# Design review: a nanobody against the ascorbate-specific PTS system EIIA component

The target was the ascorbate-specific PTS system EIIA component from Bacillota.

Target sequence: MIEYKYIQVKDAIKDWKEAIRIGAKPLLEDNIISDNYIEQMINNVIKMGPYIVIAENIAIPHARPEDGAYKSAISILKLRDKVKFGEERQVNTIIVLASANDEKHIETLKKISNVLSDKTNYNKLINTESVAEIYNIWNHKD

Starting nanobody: EVQLVESGGGVVQPGGSLRLSCVASRISLRGRFLAWYRQTPGNQRDWLATISLLGYAYYADSVKGRFTVSRDNAKNTVYLQMNSLRPEDTALYYCRDQNFDYWGQGTLVTVSS

Structure prediction before any mutation:
Amino acid sequence: MIEYKYIQVKDAIKDWKEAIRIGAKPLLEDNIISDNYIEQMINNVIKMGPYIVIAENIAIPHARPEDGAYKSAISILKLRDKVKFGEERQVNTIIVLASANDEKHIETLKKISNVLSDKTNYNKLINTESVAEIYNIWNHKD
Amino acid sequence: EVQLVESGGGVVQPGGSLRLSCVASRISLRGRFLAWYRQTPGNQRDWLATISLLGYAYYADSVKGRFTVSRDNAKNTVYLQMNSLRPEDTALYYCRDQNFDYWGQGTLVTVSS
Repeated sequence: MIEYKYIQVKDAIKDWKEAIRIGAKPLLEDNIISDNYIEQMINNVIKMGPYIVIAENIAIPHARPEDGAYKSAISILKLRDKVKFGEERQVNTIIVLASANDEKHIETLKKISNVLSDKTNYNKLINTESVAEIYNIWNHKD
Repeated sequence: EVQLVESGGGVVQPGGSLRLSCVASRISLRGRFLAWYRQTPGNQRDWLATISLLGYAYYADSVKGRFTVSRDNAKNTVYLQMNSLRPEDTALYYCRDQNFDYWGQGTLVTVSS
């Protein structure tokens, strides 16, 4: 689901739009998504507010596959200093979701929900700065 | 096929309260962003509220403070609690997965004295 090169740790990002762009950059560089996909993720937040903040410290920017996702993958941007999404929400973990079709979109969201519903995984994800720990949360041995 | 069914609409006086239900069948609500919309005749559907997969809720300014969205994954149900209802809230109310572009029949709410 996630590769080591899709995991970034940074000190700070100036605002939520830049957080989405920086978080998406590894997927863009690997042709997983298009520039339009990034713009649609930003537009969704402008239109509907910061609904992508799904829990304390965690945002999941995403758009629809037809907006320009060619393959299914996630990227993770960890921030040492939180970024604000609107007046009342701030996050230190940005999980960019790309899904090639509607079926894979639901499958990936279900996996994210299952992983983050485990309190140990959730707490480790929001508190860690280790790329290896982040990788291991998402890539269980199958 | 549409697998989210709205219910709980009815006639209520101004200032009253009503709770809408949205029941999923054959699908699980886990992993889904669920949203409520409403529509008056001749107009586009208006977004009202979204509840995230882990339970954070977001509201349009027109309903903030009056409406509350909640979810119960064990009952495969999402709710819209509507308080302090006004005649302007009269509409057909829809529930959907925010990431999919399909619509059910909705449930009618009429606020009238």

Nothing was measured in the lab: every structure and every effect is a computed prediction.

## L53G

The first design removed the side chain of binder Leu53 in CDR2, which lay against target Ile54 and Ser113 (numbering is sequential along each chain). Carrying L53G, the binder was predicted to be severely impaired in binding, so the starting sequence remained the working design. The variant could not be placed reliably on the target. Glycine probably cost both hydrophobic contact and loop rigidity.

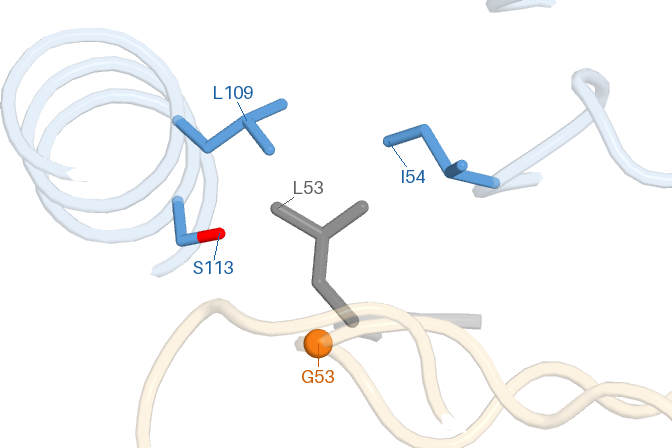
L53G with the old side chain in gray, the new residue in orange, and target Ile54, Leu109 and Ser113 in blue. These views use one predicted model apiece and draw its polar contacts as dashes; the text follows the consensus of the predictions, so the two can differ.

## L54Q+Y56H

Binder Leu54 touched target Ile54 and Leu116, while Tyr56 covered target Val53, Ile54, Ala55 and Arg89 and hydrogen-bonded to the Glu56 backbone. With L54Q+Y56H in place, the binder was predicted to fall far short of the working design, and the pair was dropped. No dependable complex emerged. More polar side chains may have suited this largely nonpolar patch poorly.

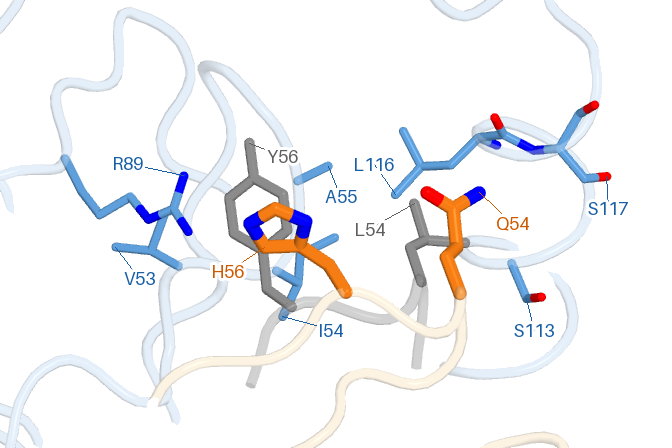
L54Q+Y56H beside target Val53, Ile54, Arg89 and Leu116.

## L54H+F100R

This design changed binder Leu54, next to target Ile54 and Leu116, and CDR3 Phe100, which rested on target Asp102 and Ile106. The model suggested that L54H+F100R left affinity far lower than before, and neither mutation was kept. The binding geometry was uncertain, but losing two hydrophobic side chains is a plausible cause.

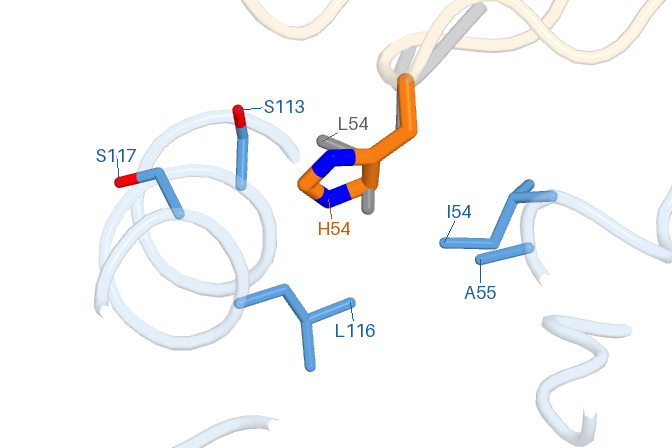
L54H near target Ile54, Ser113 and Leu116.

## S52L+L54Y

Binder Ser52 and Leu54 both met target Ile54, and Leu54 also reached target Leu116. Carrying S52L+L54Y, the binder was expected to bind much more weakly than the working design, which stood. It found no trustworthy position, so crowding of target Ile54 by two larger side chains is only an inference.

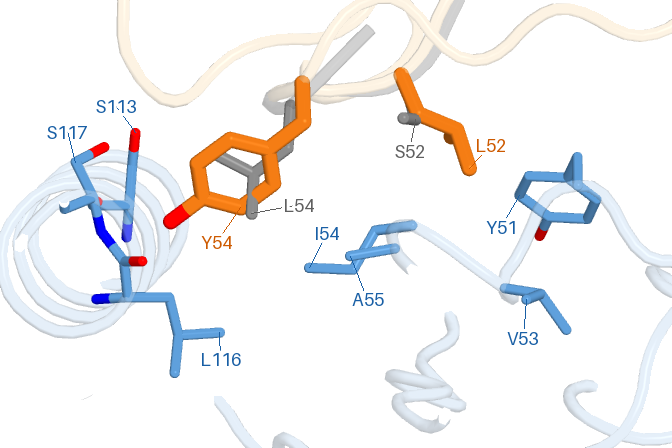
S52L+L54Y laid onto the earlier design's pose, with target Tyr51, Ile54 and Leu116.

## D97E+N99Q

In CDR3, binder Asp97 grazed target Ile106, and Asn99 hydrogen-bonded to target His62 and His105. With D97E+N99Q in place, the binder roughly matched the working design in predicted binding and did not replace it.

Glu97 made no lasting contact, and Gln99 kept only the His105 bond. Binder Leu53 gained target Leu109, while Tyr56 lost its backbone bond and Tyr58 left target Tyr51. The contacts do not clearly explain why these losses were tolerated.

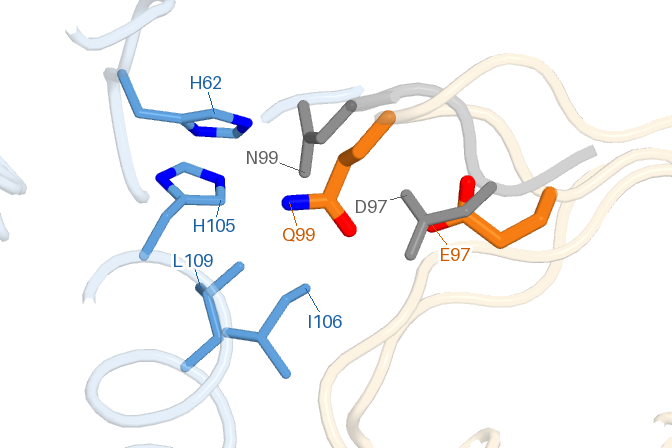
D97E+N99Q with target His62, His105 and Ile106.

## S52R+Y56M+D101N

Binder Ser52 sat against target Ile54, Tyr56 spanned target Val53 to Glu56 and Arg89, and Asp101 brushed target Arg64. The model suggested that S52R+Y56M+D101N left affinity much lower, and the working design was retained. Placement was unreliable. Arginine may have been too large for the serine's site, though any of the three mutations could have contributed.

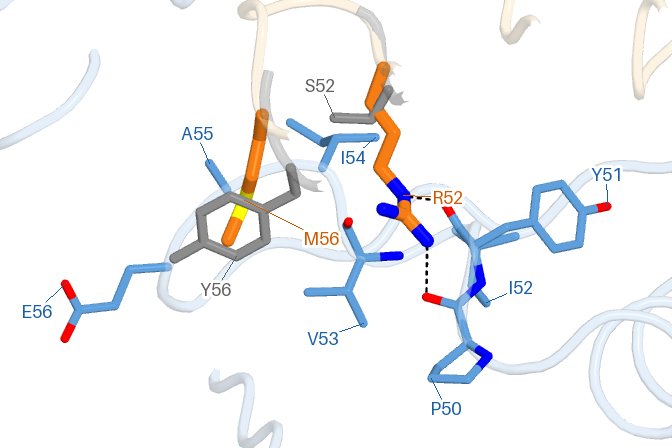
S52R+Y56M along target Pro50 to Glu56.

## L53I+N99D

Binder Leu53 contacted target Ile54 and Ser113, and Asn99 bridged target His62 and His105. Carrying L53I+N99D, the binder was improved in predicted binding and became the working design.

Ile53 kept the leucine's partners. Asp99 held both histidine bonds and added one from its backbone to target Arg64. Binder Arg30 gained target Lys110, while Tyr56 and Tyr58 lost their bonds to the backbone of target Glu56 and Pro50, respectively. A carboxylate may be a better acceptor for the histidines, but N99D was not tested alone.

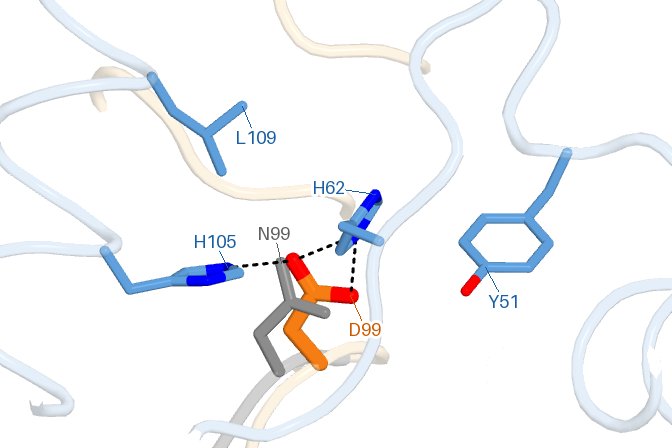
N99D with target Tyr51, His62, His105 and Leu109.

## L54D+Y58Q

Binder Leu54 now touched target Ile54, Ser113 and Leu116, while Tyr58 lay against target Val53 and Arg89 and bonded to the Val53 backbone. With L54D+Y58Q in place, the binder was computed to underperform the working design by a wide margin and was set aside.

Asp54 retained only target Ile54, and Gln58 lay along target Met48 to Tyr51. Binder Phe33, Trp47 and Thr50 gained contacts, but Ser52 and Arg30 lost theirs. A charge at the nonpolar site of Leu54 may have helped displace the binder.

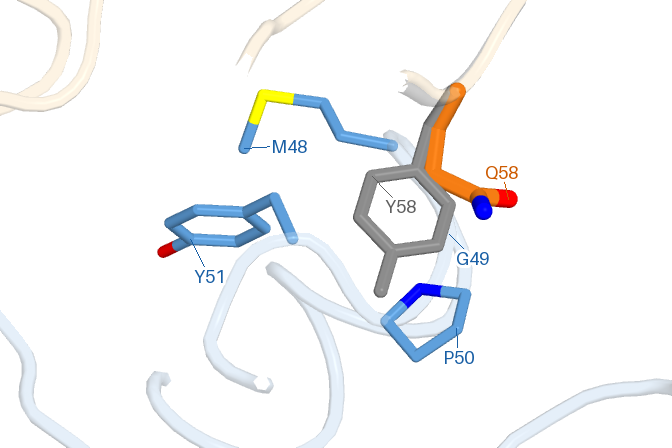
Y58Q beside target Met48 to Tyr51, with the old binder laid onto the new pose.

## Y58R

This design changed only binder Tyr58, the neighbor of target Val53 and Arg89. The model suggested that Y58R left affinity higher than before, and it was carried forward. Arg58 leaned on target Pro50 and gave up the hydrogen bond to the Val53 backbone. That bond was evidently dispensable, but no salt bridge appeared and the contacts do not explain the gain.

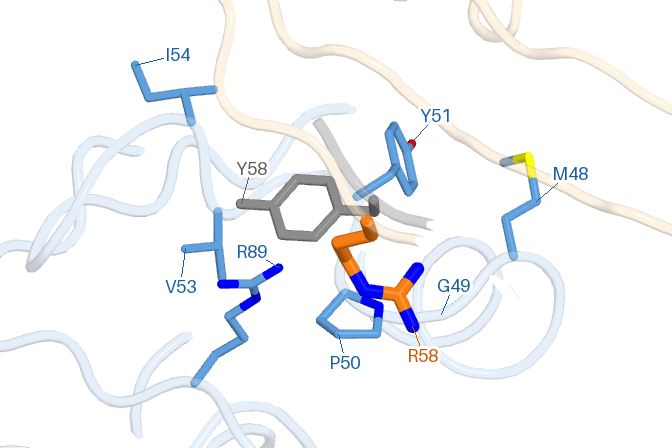
Y58R among target Pro50, Tyr51, Val53 and Arg89.

## S28T+G31N+T50S

All three binder residues made only glancing contact: Ser28 with target Lys110, Gly31 with Ile106, Leu109 and Lys110, and Thr50 with Tyr51. Carrying S28T+G31N+T50S, the binder was predicted to bind better than the working design and replaced it.

Asn31 settled against target Leu109 and Lys110, whereas Thr28 and Ser50 had no consistent partner. Binder Phe33 gained target Ile60, while Arg30, Ile53 and Asp99 lost their links to target Lys110, Ser113 and Arg64, respectively. Asn31 may have filled space beside the target helix, although its effect was not isolated.

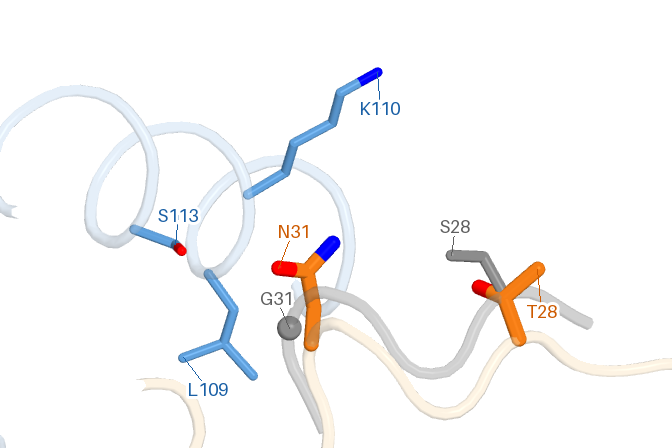
S28T+G31N near target Leu109, Lys110 and Ser113.

## F33V+I53L+F100Q

Binder Phe33 sat among target Tyr51, Ile54, Ile60, His62 and Leu109. Ile53 touched target Ile54, and Phe100 covered target Arg64, Asp102, His105 and Ile106. With F33V+I53L+F100Q in place, the binder fell far behind the working design in predicted binding and was discarded. No reliable arrangement emerged. Leucine had already served at position 53, so the missing aromatic rings are the likelier cause.

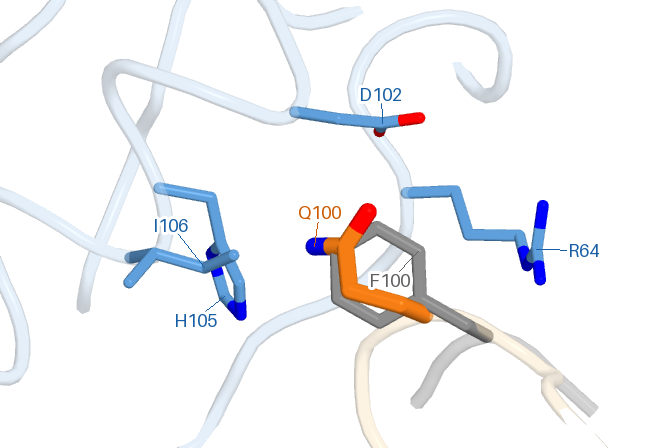
F100Q with target Arg64, Asp102, His105 and Ile106.

## I53L+Y56F

Binder Ile53 met target Ile54, and Tyr56 lay across target Val53 to Glu56 and Arg89. The model suggested that I53L+Y56F left affinity about where it was, so the working design stayed.

Leu53 added target Leu109, Phe56 kept every partner except Glu56, and binder Arg32 lost target Ile106. The ring at position 56 probably mattered more than its hydroxyl.

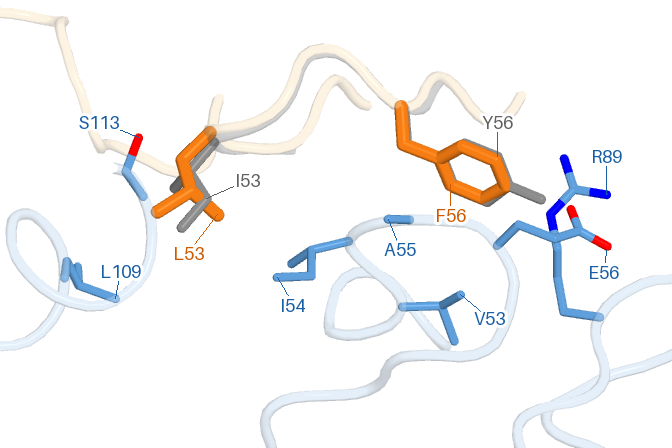
I53L+Y56F beside target Val53 to Glu56, Arg89 and Leu109.

## R30D+Q98L

Binder Arg30 only skimmed target Asn114, while Gln98 rested on target Met48 and Tyr51. Carrying R30D+Q98L, the binder was improved in computed binding and became the working design.

Asp30 made no persistent contact, and Leu98 kept the glutamine's partners. A nonpolar side chain plausibly suited the methionine and aromatic ring better, though a longer-range effect of the charge reversal cannot be excluded.

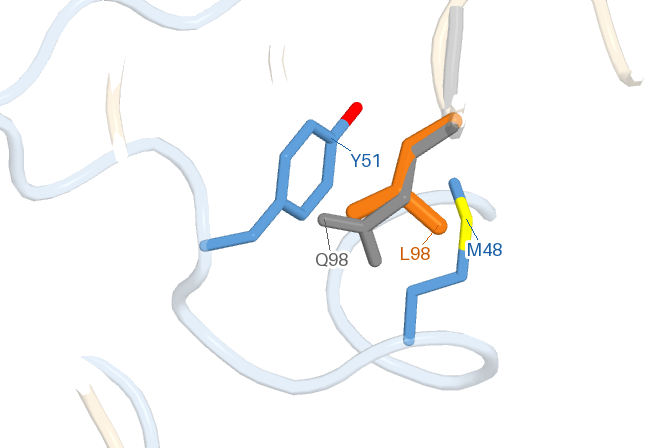
Q98L against target Met48 and Tyr51.

## N31G+L98R

Binder Asn31 contacted target Leu109 and Lys110, and Leu98 contacted target Met48 and Tyr51. With N31G+L98R in place, the binder was predicted to underperform the working design badly, and both mutations were dropped.

Gly31 scarcely reached the helix. Arg98 kept both partners and hydrogen-bonded to the Met48 backbone. Binder Asp30 gained target Lys110, but Phe33 lost target Ile60 and Arg58 lost target Gly49. The new bond apparently could not offset the emptied space at position 31, the charge on a nonpolar patch, or both.

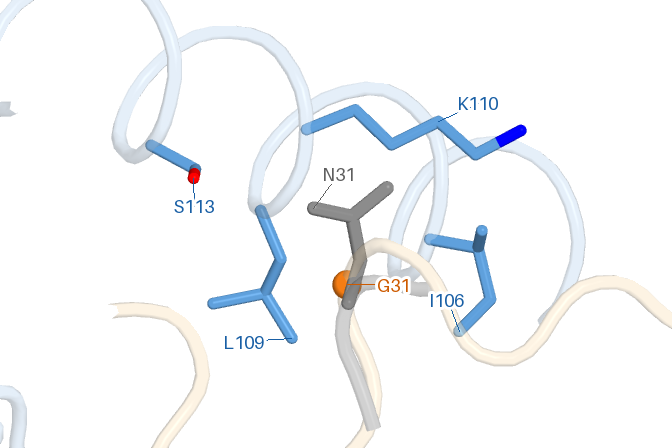
N31G near target Ile106, Leu109, Lys110 and Ser113.

## L54I+F100M

Binder Leu54 reached target Ile54, Ser113 and Leu116, and Phe100 reached target Arg64, Asp102, His105 and Ile106. The model suggested that L54I+F100M left affinity lower than before, and the pair was not kept.

The new isoleucine touched only target Ser113, and Met100 only target Arg64 and Asp102. Both replacements were hydrophobic, so shape probably mattered at one or both sites.

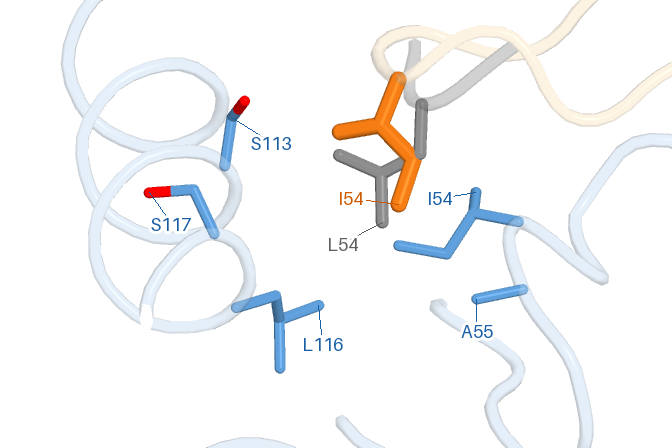
L54I with target Ile54, Ser113 and Leu116.

## Y56V+D99Q+F100W

Binder Tyr56 covered target Val53 to Glu56 and Arg89, Asp99 bonded to target His62 and His105, and Phe100 lay between target Arg64 and the helix bearing Ile106. Carrying Y56V+D99Q+F100W, the binder was greatly impaired in predicted binding, and the working design stood.

Val56 reached only target Ile54 and Ala55, and Gln99 lost His62. Trp100 gained a backbone bond to target Arg64 but lost Asp102 and Ile106. Binder Phe33 also left target Ile60 and Leu109. New contacts, including a salt bridge from binder Asp101 to target Lys47, seemingly could not repay the thinner central packing.

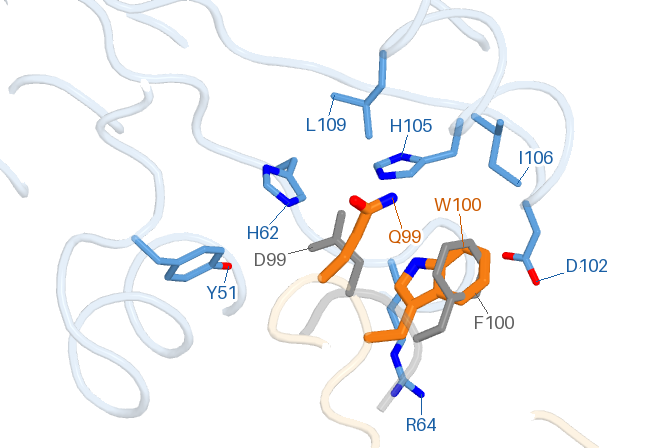
D99Q+F100W among target His62, Arg64, Asp102, His105 and Ile106.

## R58M+F100E

Binder Arg58 lay against target Gly49 and Pro50, and Phe100 against target Arg64, Asp102, His105 and Ile106. With R58M+F100E in place, the binder was predicted to underperform the working design and was not adopted.

Met58 touched target Pro50 and Tyr51. Glu100 formed a salt bridge with target Arg64 but sat close to the negative charge of target Asp102. Repulsion and lost ring contacts may have outweighed the bridge, and removing Arg58 may also have hurt.

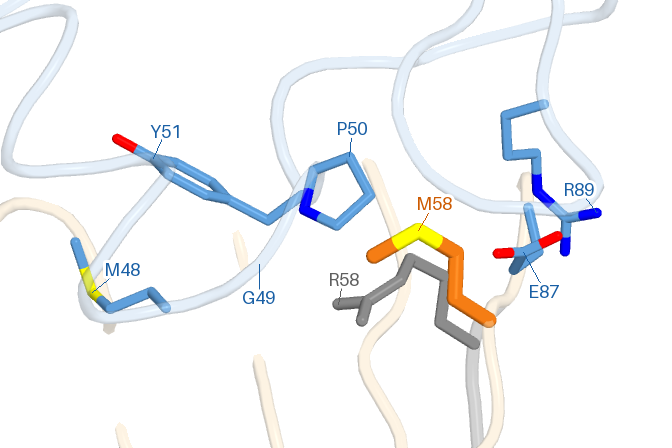
R58M near target Gly49, Pro50, Tyr51 and Glu87.

## S28T+R30D+G31N+T50S+L53I+Y58R+Q98L+N99D

The best design overall was the one completed by R30D+Q98L. It was predicted to bind far better than the starting nanobody, and its interface was modelled with confidence.

Final sequence: EVQLVESGGGVVQPGGSLRLSCVASRITLDNRFLAWYRQTPGNQRDWLASISILGYARYADSVKGRFTVSRDNAKNTVYLQMNSLRPEDTALYYCRDLDFDYWGQGTLVTVSS

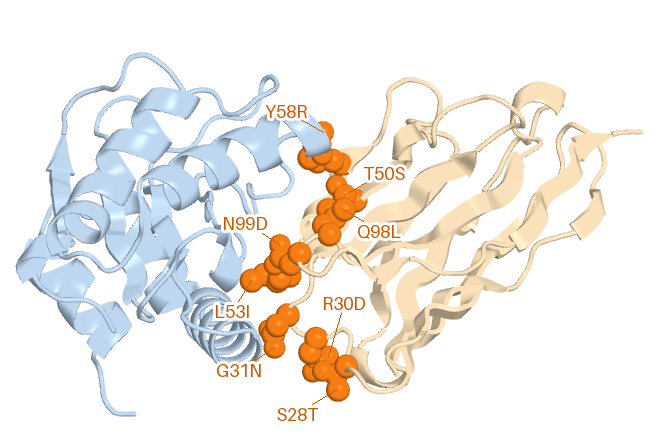
The whole final complex, with the target in pale blue, the binder in pale orange and side chains that differ from the start as orange spheres.

## What the predictions favored

The predictions favored hydrophobic packing around target Ile54. On the binder, that meant Phe33, leucine or isoleucine at 53, leucine at 54 and an aromatic ring at 56, with a small Ser52 bonding to the target backbone. In CDR3 they favored Leu98 on target Met48 and Tyr51, Asp99 between target His62 and His105, and Phe100 spanning target Arg64 and Ile106. At the edges, they preferred binder Asn31 against target Leu109 and Lys110, and Arg58 against target Gly49 and Pro50.

They disfavored glycine at binder position 53, along with designs that enlarged Ser52, removed the ring at 33 or 56, or put arginine at 98. Every design that replaced Leu54 or Phe100 lost predicted affinity, even when the replacement was hydrophobic. Only L53G and Y58R were tested singly, so the other preferences are inferred from combinations and contacts. Across those designs, the predictions favored keeping well-fitted nonpolar packing over trading it for a new hydrogen bond or salt bridge.